Designing a minibinder against homoarginine-6-hydroxylase

How can a helical binder grip a surface built largely of loops, where aromatic rings sit among charged side chains? Covering a ring shelters it from water, but covering a charge is costly unless it finds a partner. This is the problem posed by a site on homoarginine-6-hydroxylase 2-ODD-C23.2 from Arabidopsis thaliana.

Target sequence: MVIYHRKVVFTYVRAKRFYHFLNIEMVTDFKSLLPVIDISPLLAKCDDFDMAEDAGVVEVVGKLDRACRDVGFFYVIGHGISDDLINKVKEMTHQFFELPYEEKLKIKITPTAGYRGYQRIGVNFTSGKQDMHEAIDCYREFKQGKHGDIGKVLEGPNQWPGNPQEYKDLMEKYIKLCTDLSRNILRGISLALGGSPYEFEGKMLRDPFWVMRIIGYPGVNQENVIGCGAHTDYGLLTLINQDDDKTALQVKNVDGDWIPAIPIPGSFICNIGDMLTILSNGVYQSTLHKVINNSPKYRVCVAFFYETNFEAEVEPLDIFKEKHPRKETSQVAKRVVYGQHLINKVLTTFANLVENS

Starting binder, 88 residues: SEELIKQAEWLLLEVKYLIFEARMLMEQGDLEEARRLLQEATELINKAQEIVDRALKLNPDSEEAKRLLEEVKRLIDRLEQLLEEIKN

Folding the sequences together gives this model.
């Protein structure tokens, strides 16, 4: 068991057999594959004070460590969130985006709405190229005044679609489940880095902010339409729930090649972000990814971003500096204030959105 | 109230962290420091139990408060077990 966690060739063979078992005809080159991790052994023990010693947890932790050191993207199965809920989230999102444009605009993003709401197709740009998607931006809600003057711009409720009628309740249930799942995966990642299970639940991390982007990609008649330009995610961990029958997400591997993230039904795609890179003292690197659309059919992607506390001053954690030291002559502790960065991004994005309308 | 439940959850998280550290110290033979951490955890768990009891008085049907009470009981048992292991 330990040997297969240490050998890249053994890991590749297991992943290839899993894709073949799922009857995925397009994947024949192992370096085009993302790891598939069954986290059910981790979830069965993640609340136990002796979880670190459980053989099933040790196996999952090894797979998480290898995936995060390598590509930084993996499929999550055995996550305990029902297929019905995962599919209904996508189905209701399709229903909303199918509405007439004027109906979608009823929840448009505005400063008065706390920069929450709907964005129309074609107003976003990445690296000077237009992103062909529409979206709903949602953020964790918080009490007025909780985050001082900096947080004031994001105060207020999310603007949930009223059609379909059940959308808000469904999404709030989904967000809670994604928050809990992300926390439990991060317990496995903490163990993988050599810490306690709870290193990502310290004082500045245990009340996480979250972001959700609910994205629709219109069908295209051309090849290689940019749905979302290449980027890394800012937070700790991202859970992606996407349509199962379209491959559009591409991930840059350690060799610099773009590989497709082929949808696996019932799974989440999970990736690490920039804050996890900082907290891990650079052991795990966030990964460039993009969305390239070649399909004439409409495609939905619901992305949940698990972040730090809003006020977090993010720097490498002491335990990971000790366990994974860097050369001191070339490194200065990087400190980032999450909430300030988020607000700057929100304001810049909105200003650009207005200019390009 | 939901505030009491959140306070209890954070205290229980700290208790679990202290138990983890104490067990590592016990494996390393530093029993004096391990005992100190377990005693600190005992103080926190007693405070968490008081907060959960208050939450149940405000809303006896709270499933979250009931779940937290069961977790408190499990952690108390574990703390007592670890403190006894240190004596031996």
């Amino acid at each position: 068991m330990v040997i297969y966690h240490r050998k890249v060739v053994f890991t590749y063979v297991r992943a290839k057999r899993f894709y073949h078992f799922l009857n995925i005809e397009m994947v024949t080159d192992f370096k085009s594959l993302l790891p598939v991790i069954d986290i059910s052994p981790l979830l069965a023990k993640c609340d136990d004070f002796d979880m670190a010693e459980d053989a099933g947890v040790v196996e999952v932790v090894g797979k998480l460590d290898r995936a995060c050191r390598d590509v930084g993207f993996f499929y999550v199965i055995g996550h305990g969130i029902s297929d019905d809920l995962i599919n209904k989230v996508k189905e209701m999102t399709h229903q909303f985006f199918e509405l007439p444009y004027e109906e979608k605009l009823k929840i448009k993003i505005t400063p008065t709405a706390g920069y929450r709401g709907y964005q129309r197709i074609g107003v976003n740009f990445t690296s000077g190229k237009q992103d062909m998607h529409e979206a709903i931006d949602c953020y964790r809600e918080f009490k007025q005044g909780k985050h001082g003057d900096i947080g004031k711009v994001l105060e207020g409720p999310n603007q949930w679609p009223g059609n379909p009628q059940e959308y808000k309740d469904l999404m709030e249930k989904y967000i809670k489940l994604c928050t809990d799942l992300s926390r439990n995966i991060l317990r496995g990642i903490s163990l993988a880095l050599g810490g306690s299970p709870y290193e990502f639940e310290g004082k500045m991390l245990r009340d996480p902010f979250w972001v959700m982007r609910i994205i629709g990609y219109p069908g295209v008649n051309q090849e290689n339409v940019i749905g979302c330009g290449a980027h890394t995610d800012y937070g700790l961990l991202t859970l992606i729930n996407q349509d199962d029958d379209k491959t559009a997400l591409q991930v840059k591997n350690v060799d610099g090649d773009w590989i497709p993230a082929i949808p696996i039904p019932g799974s989440f795609i999970c990736n690490i972000g920039d804050m996890l890179t900082i907290l891990s003292n650079g052991v795990y690197q966030s990964t460039l990814h993009k969305v390239i659309n070649n399909s004439p059919k409409y495609r939905v992607c619901v992305a949940f971003f698990y972040e730090t506390n809003f006020e977090a001053e993010v720097e490498p954690l002491d335990i990971f500096k000790e366990k994974h030291p860097r050369k001191e002559t070339s490194q200065v502790a990087k400190r980032v204030v999450y909430g300030q960065h988020l607000i700057n991004k929100v304001l810049t994005t909105f200003a650009n959105l207005v200019e390009n309308s | 109230s939901e505030e009491l439940i959140k306070q209890a959850e954070w205290l229980l998280l700290e208790v679990k962290y202290l138990i983890f550290e104490a067990r590592m110290l016990m494996e390393q033979g530093d029993l004096e420091e391990a005992r100190r951490l377990l005693q600190e955890a005992t103080e926190l768990i007693n405070k968490a139990q008081e907060i959960v009891d208050r939450a149940l008085k405000l809303n006896p049907d709270s499933e979250e408060a009931k779940r937290l009470l069961e977790e408190v009981k499990r952690l108390i048992d574990r703390l007592e077990q670890l403190l006894e292991e240190i004596k031996n």

Every structure and outcome here comes from computation, not from an experiment. Each round makes replacements in the template, the best design so far. Residues belong to the binder unless marked as the target's.

Problem 1. Glu9→Trp on helix 1 and Arg74→Lys on helix 3 replace residues with no lasting target contact. How does the pair rate for binding?

Solution. Harmful, the prediction says. Trp9 only grazes target Arg183 and Arg187, perhaps leaving its large ring mostly exposed.

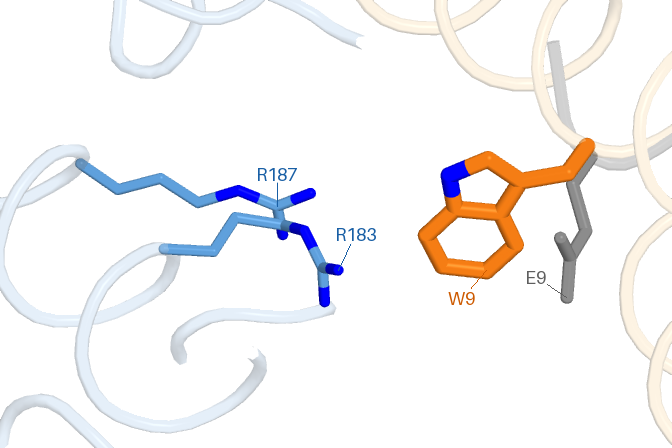
Glu9→Trp near target Arg183 and Arg187, with the old side chain gray, the new one orange and target residues blue. Dashes in these pictures mark polar contacts in a single prediction; the text counts only contacts that most of the models share.

Problem 2. Glu21 on helix 1 and Arg74 both stay clear of the target. Is Glu21→Leu with Arg74→Lys a neutral change?

Solution. Yes, it is predicted to be about neutral, and the template stays. Neither new side chain engages the target, which may be why.

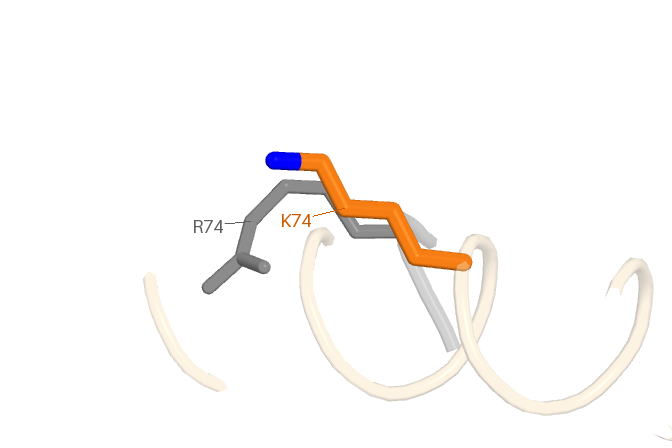
Arg74→Lys, with no target residue near enough to draw.

Problem 3. Ile19 on helix 1 just brushes target Phe49. Should we expect Ile19→Leu with Arg74→Lys to boost binding?

Solution. No, expect little change, and the pair is dropped. Leu19 settles against target Phe49, but Leu13 leaves target Tyr198, Glu201 and Arg206, so gain and loss may cancel.

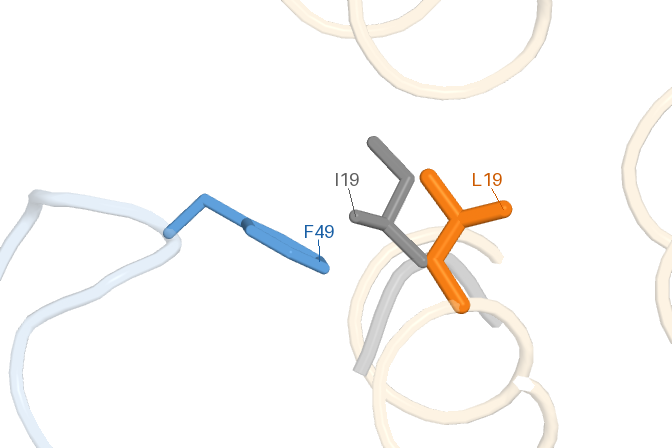
Ile19→Leu beside target Phe49.

Problem 4. Met24 on helix 1, like Arg74, has no regular target partner. Does Met24→Leu with Arg74→Lys weaken or strengthen binding?

Solution. It slightly strengthens predicted binding, and both replacements enter the template. Neither new residue holds the target, so the contacts offer no explanation.

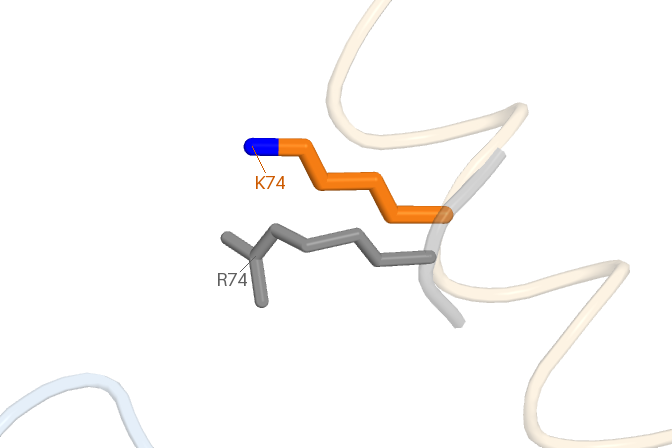
Arg74→Lys, with no target residue in drawing range.

Problem 5. Glu9 and Leu24 lie off the interface. Does Glu9→Asp with Leu24→Met give stronger binding than the template's?

Solution. No, modelled binding weakens, and the template stands. No target contact forms at either position. Aspartate suits helices less well than glutamate, though losing Leu24 could also matter.

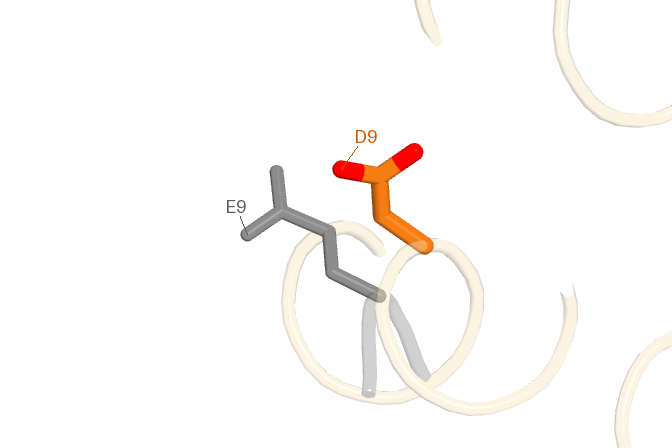
Glu9→Asp, with no target residue close enough to show.

Problem 6. Leu75 on helix 3 rests on target Phe49, while Leu24 has no partner. Does Leu75→Phe with Leu24→Met leave binding unchanged?

Solution. Yes, computed binding is about unchanged, and neither is kept. Phe75 meets the same target ring, suggesting that extra bulk adds little. Like charges also approach, Lys6 near target Lys146 and Glu71 near target Asp47.

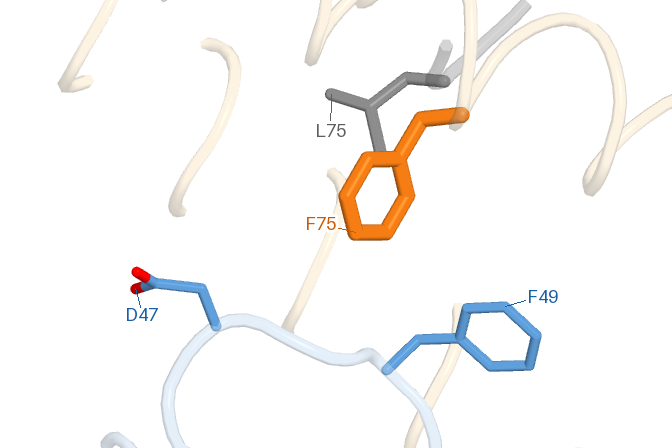
Leu75→Phe with target Asp47 and Phe49.

Problem 7. Trp10 on helix 1 lies against target Arg206 and Asp207. How does Trp10→Tyr rate?

Solution. Harmful to predicted binding, so Trp10 stays. Tyr10 keeps both neighbors and hydrogen-bonds to target Asp207, and polar links form elsewhere, but Tyr17 leaves target Ser196 and Leu75 leaves target Phe49. The broader indole probably seats the helix better.

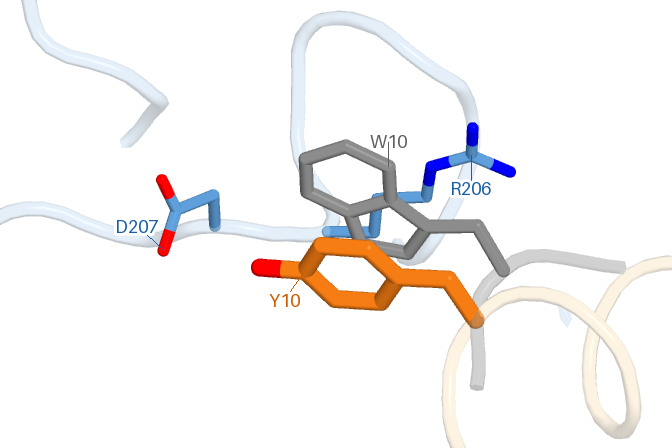
Trp10→Tyr against target Arg206 and Asp207.

Problem 8. In this template Ile19 presses on target Phe49, and Leu24 remains off the interface. Is Ile19→Met with Leu24→Met neutral?

Solution. No, it is predicted to be beneficial, and both carry forward. Met19 keeps target Phe49, which gains Arg23 and Leu82 as neighbors while losing Leu75. Arg78 forms a salt bridge with target Asp50. Flexible methionine may help the helices close around the ring.

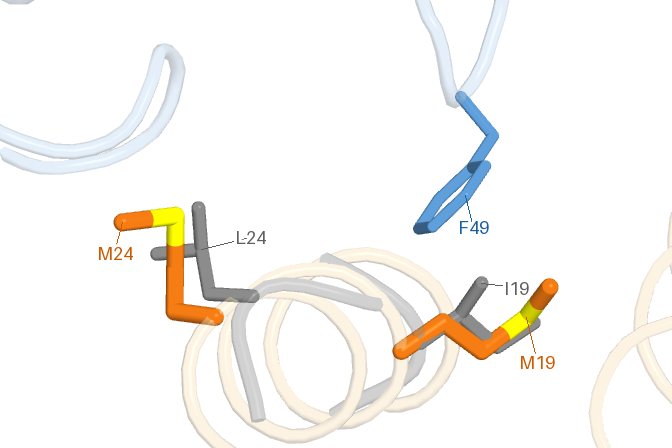
Ile19→Met and Leu24→Met with target Phe49.

Problem 9. Met19 touches target Phe49, whereas Glu21 has no partner. Should we expect a boost from Met19→Ile with Glu21→Gln?

Solution. No, expect a decline, so the template holds. Gln21 finds no partner, and position 19, Arg23 and Leu82 all lose target Phe49. Uncovering that ring is a plausible cost.

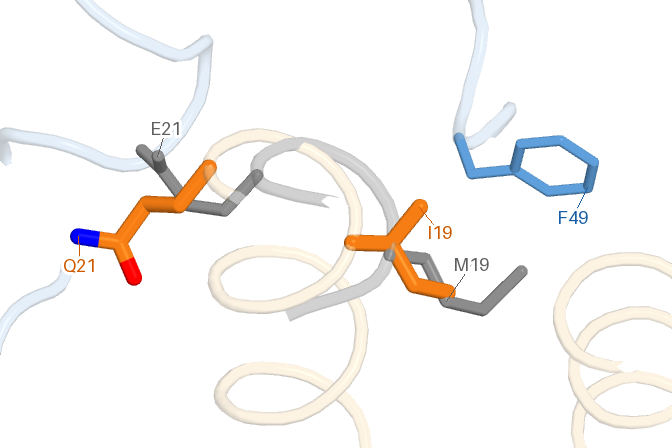
Met19→Ile and Glu21→Gln with target Phe49.

Problem 10. Met19 sits on target Phe49, and Met24 makes no stable contact. Does Met19→Ile with Met24→Tyr weaken or strengthen binding?

Solution. It greatly weakens predicted binding and is discarded. The binder can no longer be placed reliably, so no particular contact can be blamed.

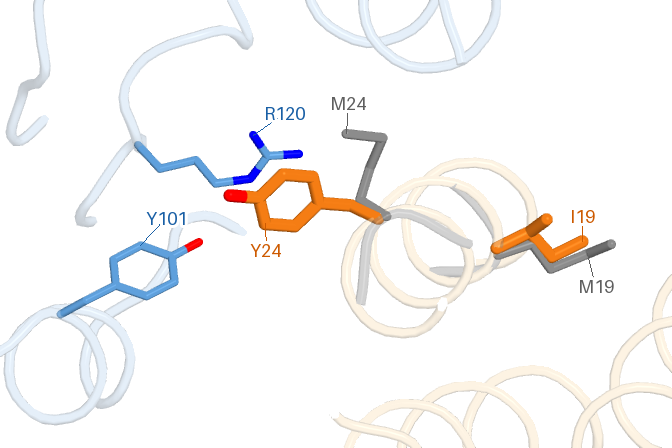
Met24→Tyr and Met19→Ile, with the old binder laid onto the new pose and target Tyr101 and Arg120 drawn.

Problem 11. Met19→Phe alone offers target Phe49 a ring in place of a flexible chain. Does stronger binding result?

Solution. No, computed binding weakens, and Met19 stays. Phe19 fails to hold the target, and Lys6 loses its salt bridge with target Asp207. A rigid ring probably fits this space poorly.

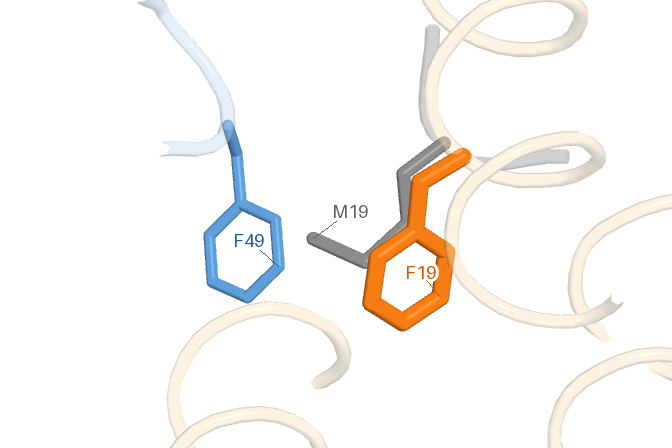
Met19→Phe near target Phe49.

Problem 12. Met19 and Arg23 on helix 1 both touch target Phe49, and Arg23 also pairs with target Glu53. Does Met19→Ile with Arg23→Lys leave binding unchanged?

Solution. No, predicted binding goes down, and neither is adopted. Lys23 preserves the salt bridge, but both positions lose target Phe49, although Leu75 regains it. Lys6 and Trp10 also leave target Asp207. Keeping the charge seems insufficient when packing is lost.

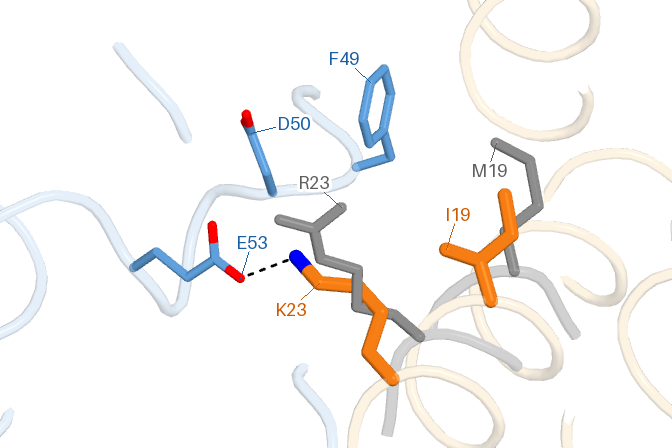
Arg23→Lys and Met19→Ile with target Phe49, Asp50 and Glu53.

Problem 13. Phe20 on helix 1 covers target Ser196 and Pro197, while Met19 meets target Phe49. How does Phe20→Tyr with Met19→Ile rate?

Solution. About neutral in the prediction, so the template remains. Tyr20 covers the same loop. Target Phe49 loses position 19, Arg23 and Leu82 but regains Leu75. Tyrosine may offset the loss, though its effect is not isolated.

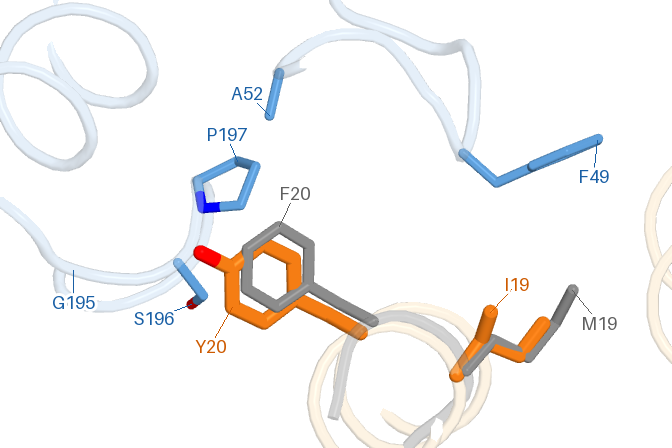
Phe20→Tyr and Met19→Ile with target Phe49, Ala52, Gly195, Ser196 and Pro197.

Problem 14. This round combines Met19→Leu, Glu21→Tyr, Lys74→Leu and Leu75→Ala. Of the old residues, only Met19 touches the target, at Phe49. Is the set neutral?

Solution. No, the predicted benefit is large, and this becomes the template. The binder shifts, and Tyr21 lies against target Ser196 and Glu199, hydrogen-bonding to the former's backbone and to the latter. Tyr17 leaves target Ser196 and Tyr198. Leu19, Ala75 and Lys16 surround target Phe49, with Leu74 skimming it. Tyrosine may anchor the loop while small alanine makes room for the shift, but the credit belongs to the set.

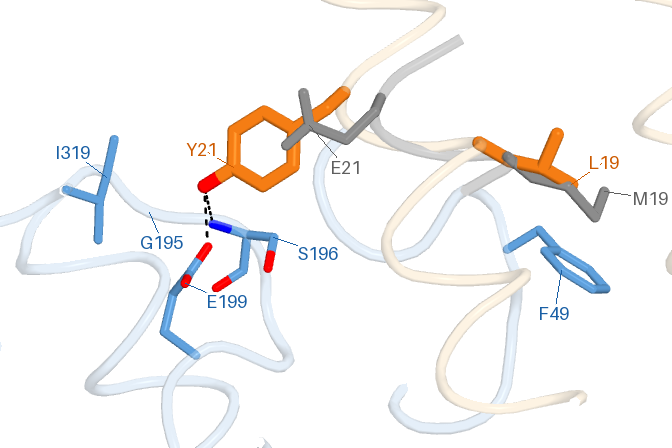
Glu21→Tyr and Met19→Leu with target Phe49, Gly195, Ser196, Glu199 and Ile319.

Problem 15. On helix 1, Leu13 touches target Tyr198 and Glu201, Glu14 has no partner, and Leu19 meets target Phe49. Should we expect a boost from Leu13→Val, Glu14→Asp and Leu19→Ile?

Solution. Yes, a boost is predicted, and all three join the template. Val13 and Ile19 keep those contacts, while Asp14 forms a salt bridge with target Arg206. Arg23 and Arg78 pair with target Asp50, Tyr17 returns to target Tyr198, and Lys16 moves away from target Arg187. Better charge matching is a likely reason.

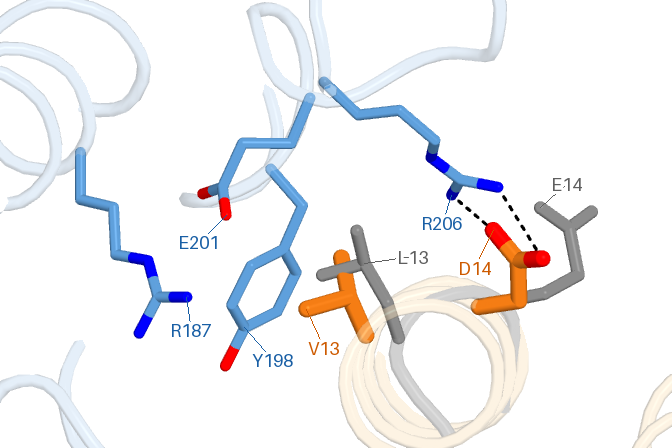
Leu13→Val and Glu14→Asp with target Arg187, Tyr198, Glu201 and Arg206.

Problem 16. Tyr17 on helix 1 leans on target Tyr198. Does Tyr17→Leu weaken or strengthen binding?

Solution. Neither; modelled binding is roughly steady, and Tyr17 stays. Leu17 covers the same ring, so a nonpolar surface appears sufficient. Elsewhere, Glu64 pairs with target Lys176, and Tyr21 loses its hydrogen bond to target Ser196.

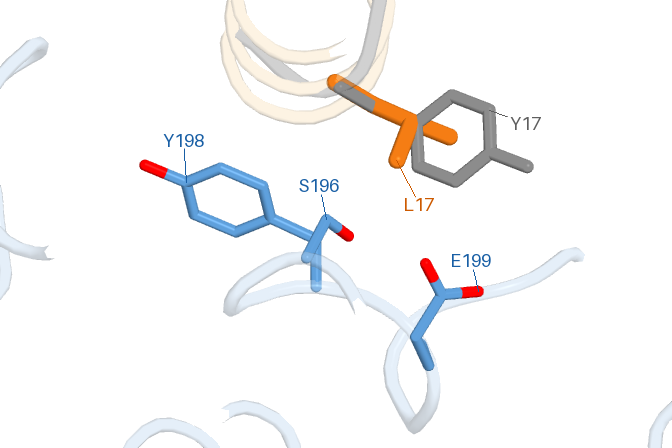
Tyr17→Leu with target Ser196, Tyr198 and Glu199.

Problem 17. Glu9 has no partner, Val13 touches target Tyr198 and Glu201, and Leu74 grazes target Phe49. Do Glu9→Asp, Val13→Leu and Leu74→Lys bring stronger binding?

Solution. No, predicted binding about matches the template's, and none is kept. Asp9 and Lys74 behave like their predecessors. Leu13 additionally reaches target Arg206, but Lys16 again nears target Arg187, possibly cancelling the gain.

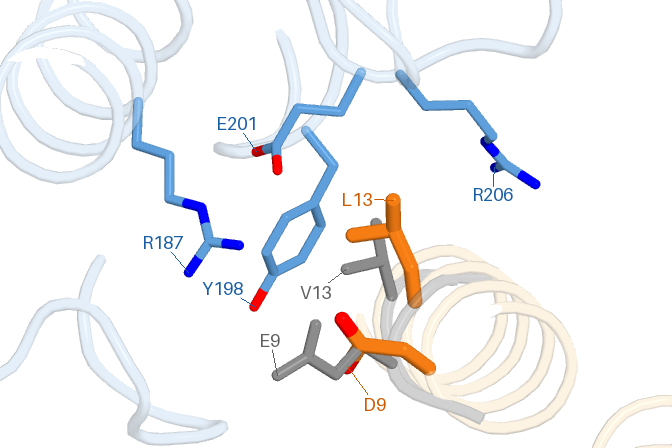
Val13→Leu and Glu9→Asp with target Arg187, Tyr198, Glu201 and Arg206.

The best design comes from round 15. It is predicted to bind far better than the start, with a confidently modelled interface, and its net replacements are Leu13→Val, Glu14→Asp, Glu21→Tyr, Arg74→Leu and Leu75→Ala.

Final sequence: SEELIKQAEWLLVDVKYLIFYARMLMEQGDLEEARRLLQEATELINKAQEIVDRALKLNPDSEEAKRLLEEVKLAIDRLEQLLEEIKN

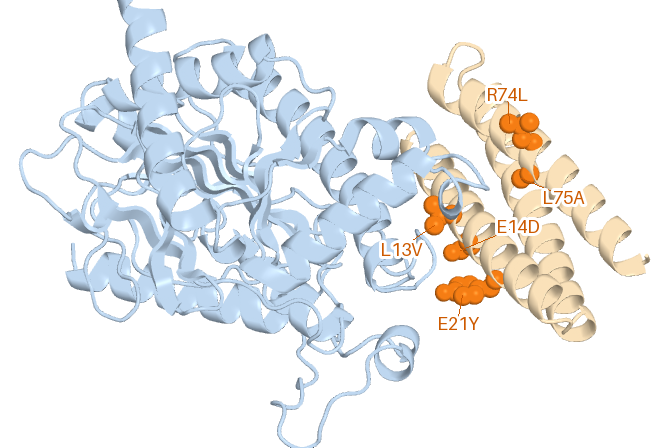
The final complex, target pale blue and binder pale orange, with side chains that differ from the start as orange spheres.

What does this target want from a binder? The predictions favor aromatic side chains along helix 1: Trp10 on target Arg206 and Asp207, a ring at position 20 over target Pro197, and Tyr21 hydrogen-bonding to target Ser196 and Glu199. Target Tyr198 accepts valine or leucine at position 13 and tyrosine or leucine at 17. Target Phe49 is best covered by a nonaromatic, hydrophobic residue at 19, whose ideal shape depends on its surroundings, joined in the final pose by small Ala75.

Around that packing, the predictions favor opposite charges, with Asp14 facing target Arg206, Arg23 facing target Asp50 and Glu53, and Arg78 facing target Asp50. They disfavor tyrosine at 10, phenylalanine at 19 and combinations that leave target Phe49 poorly covered.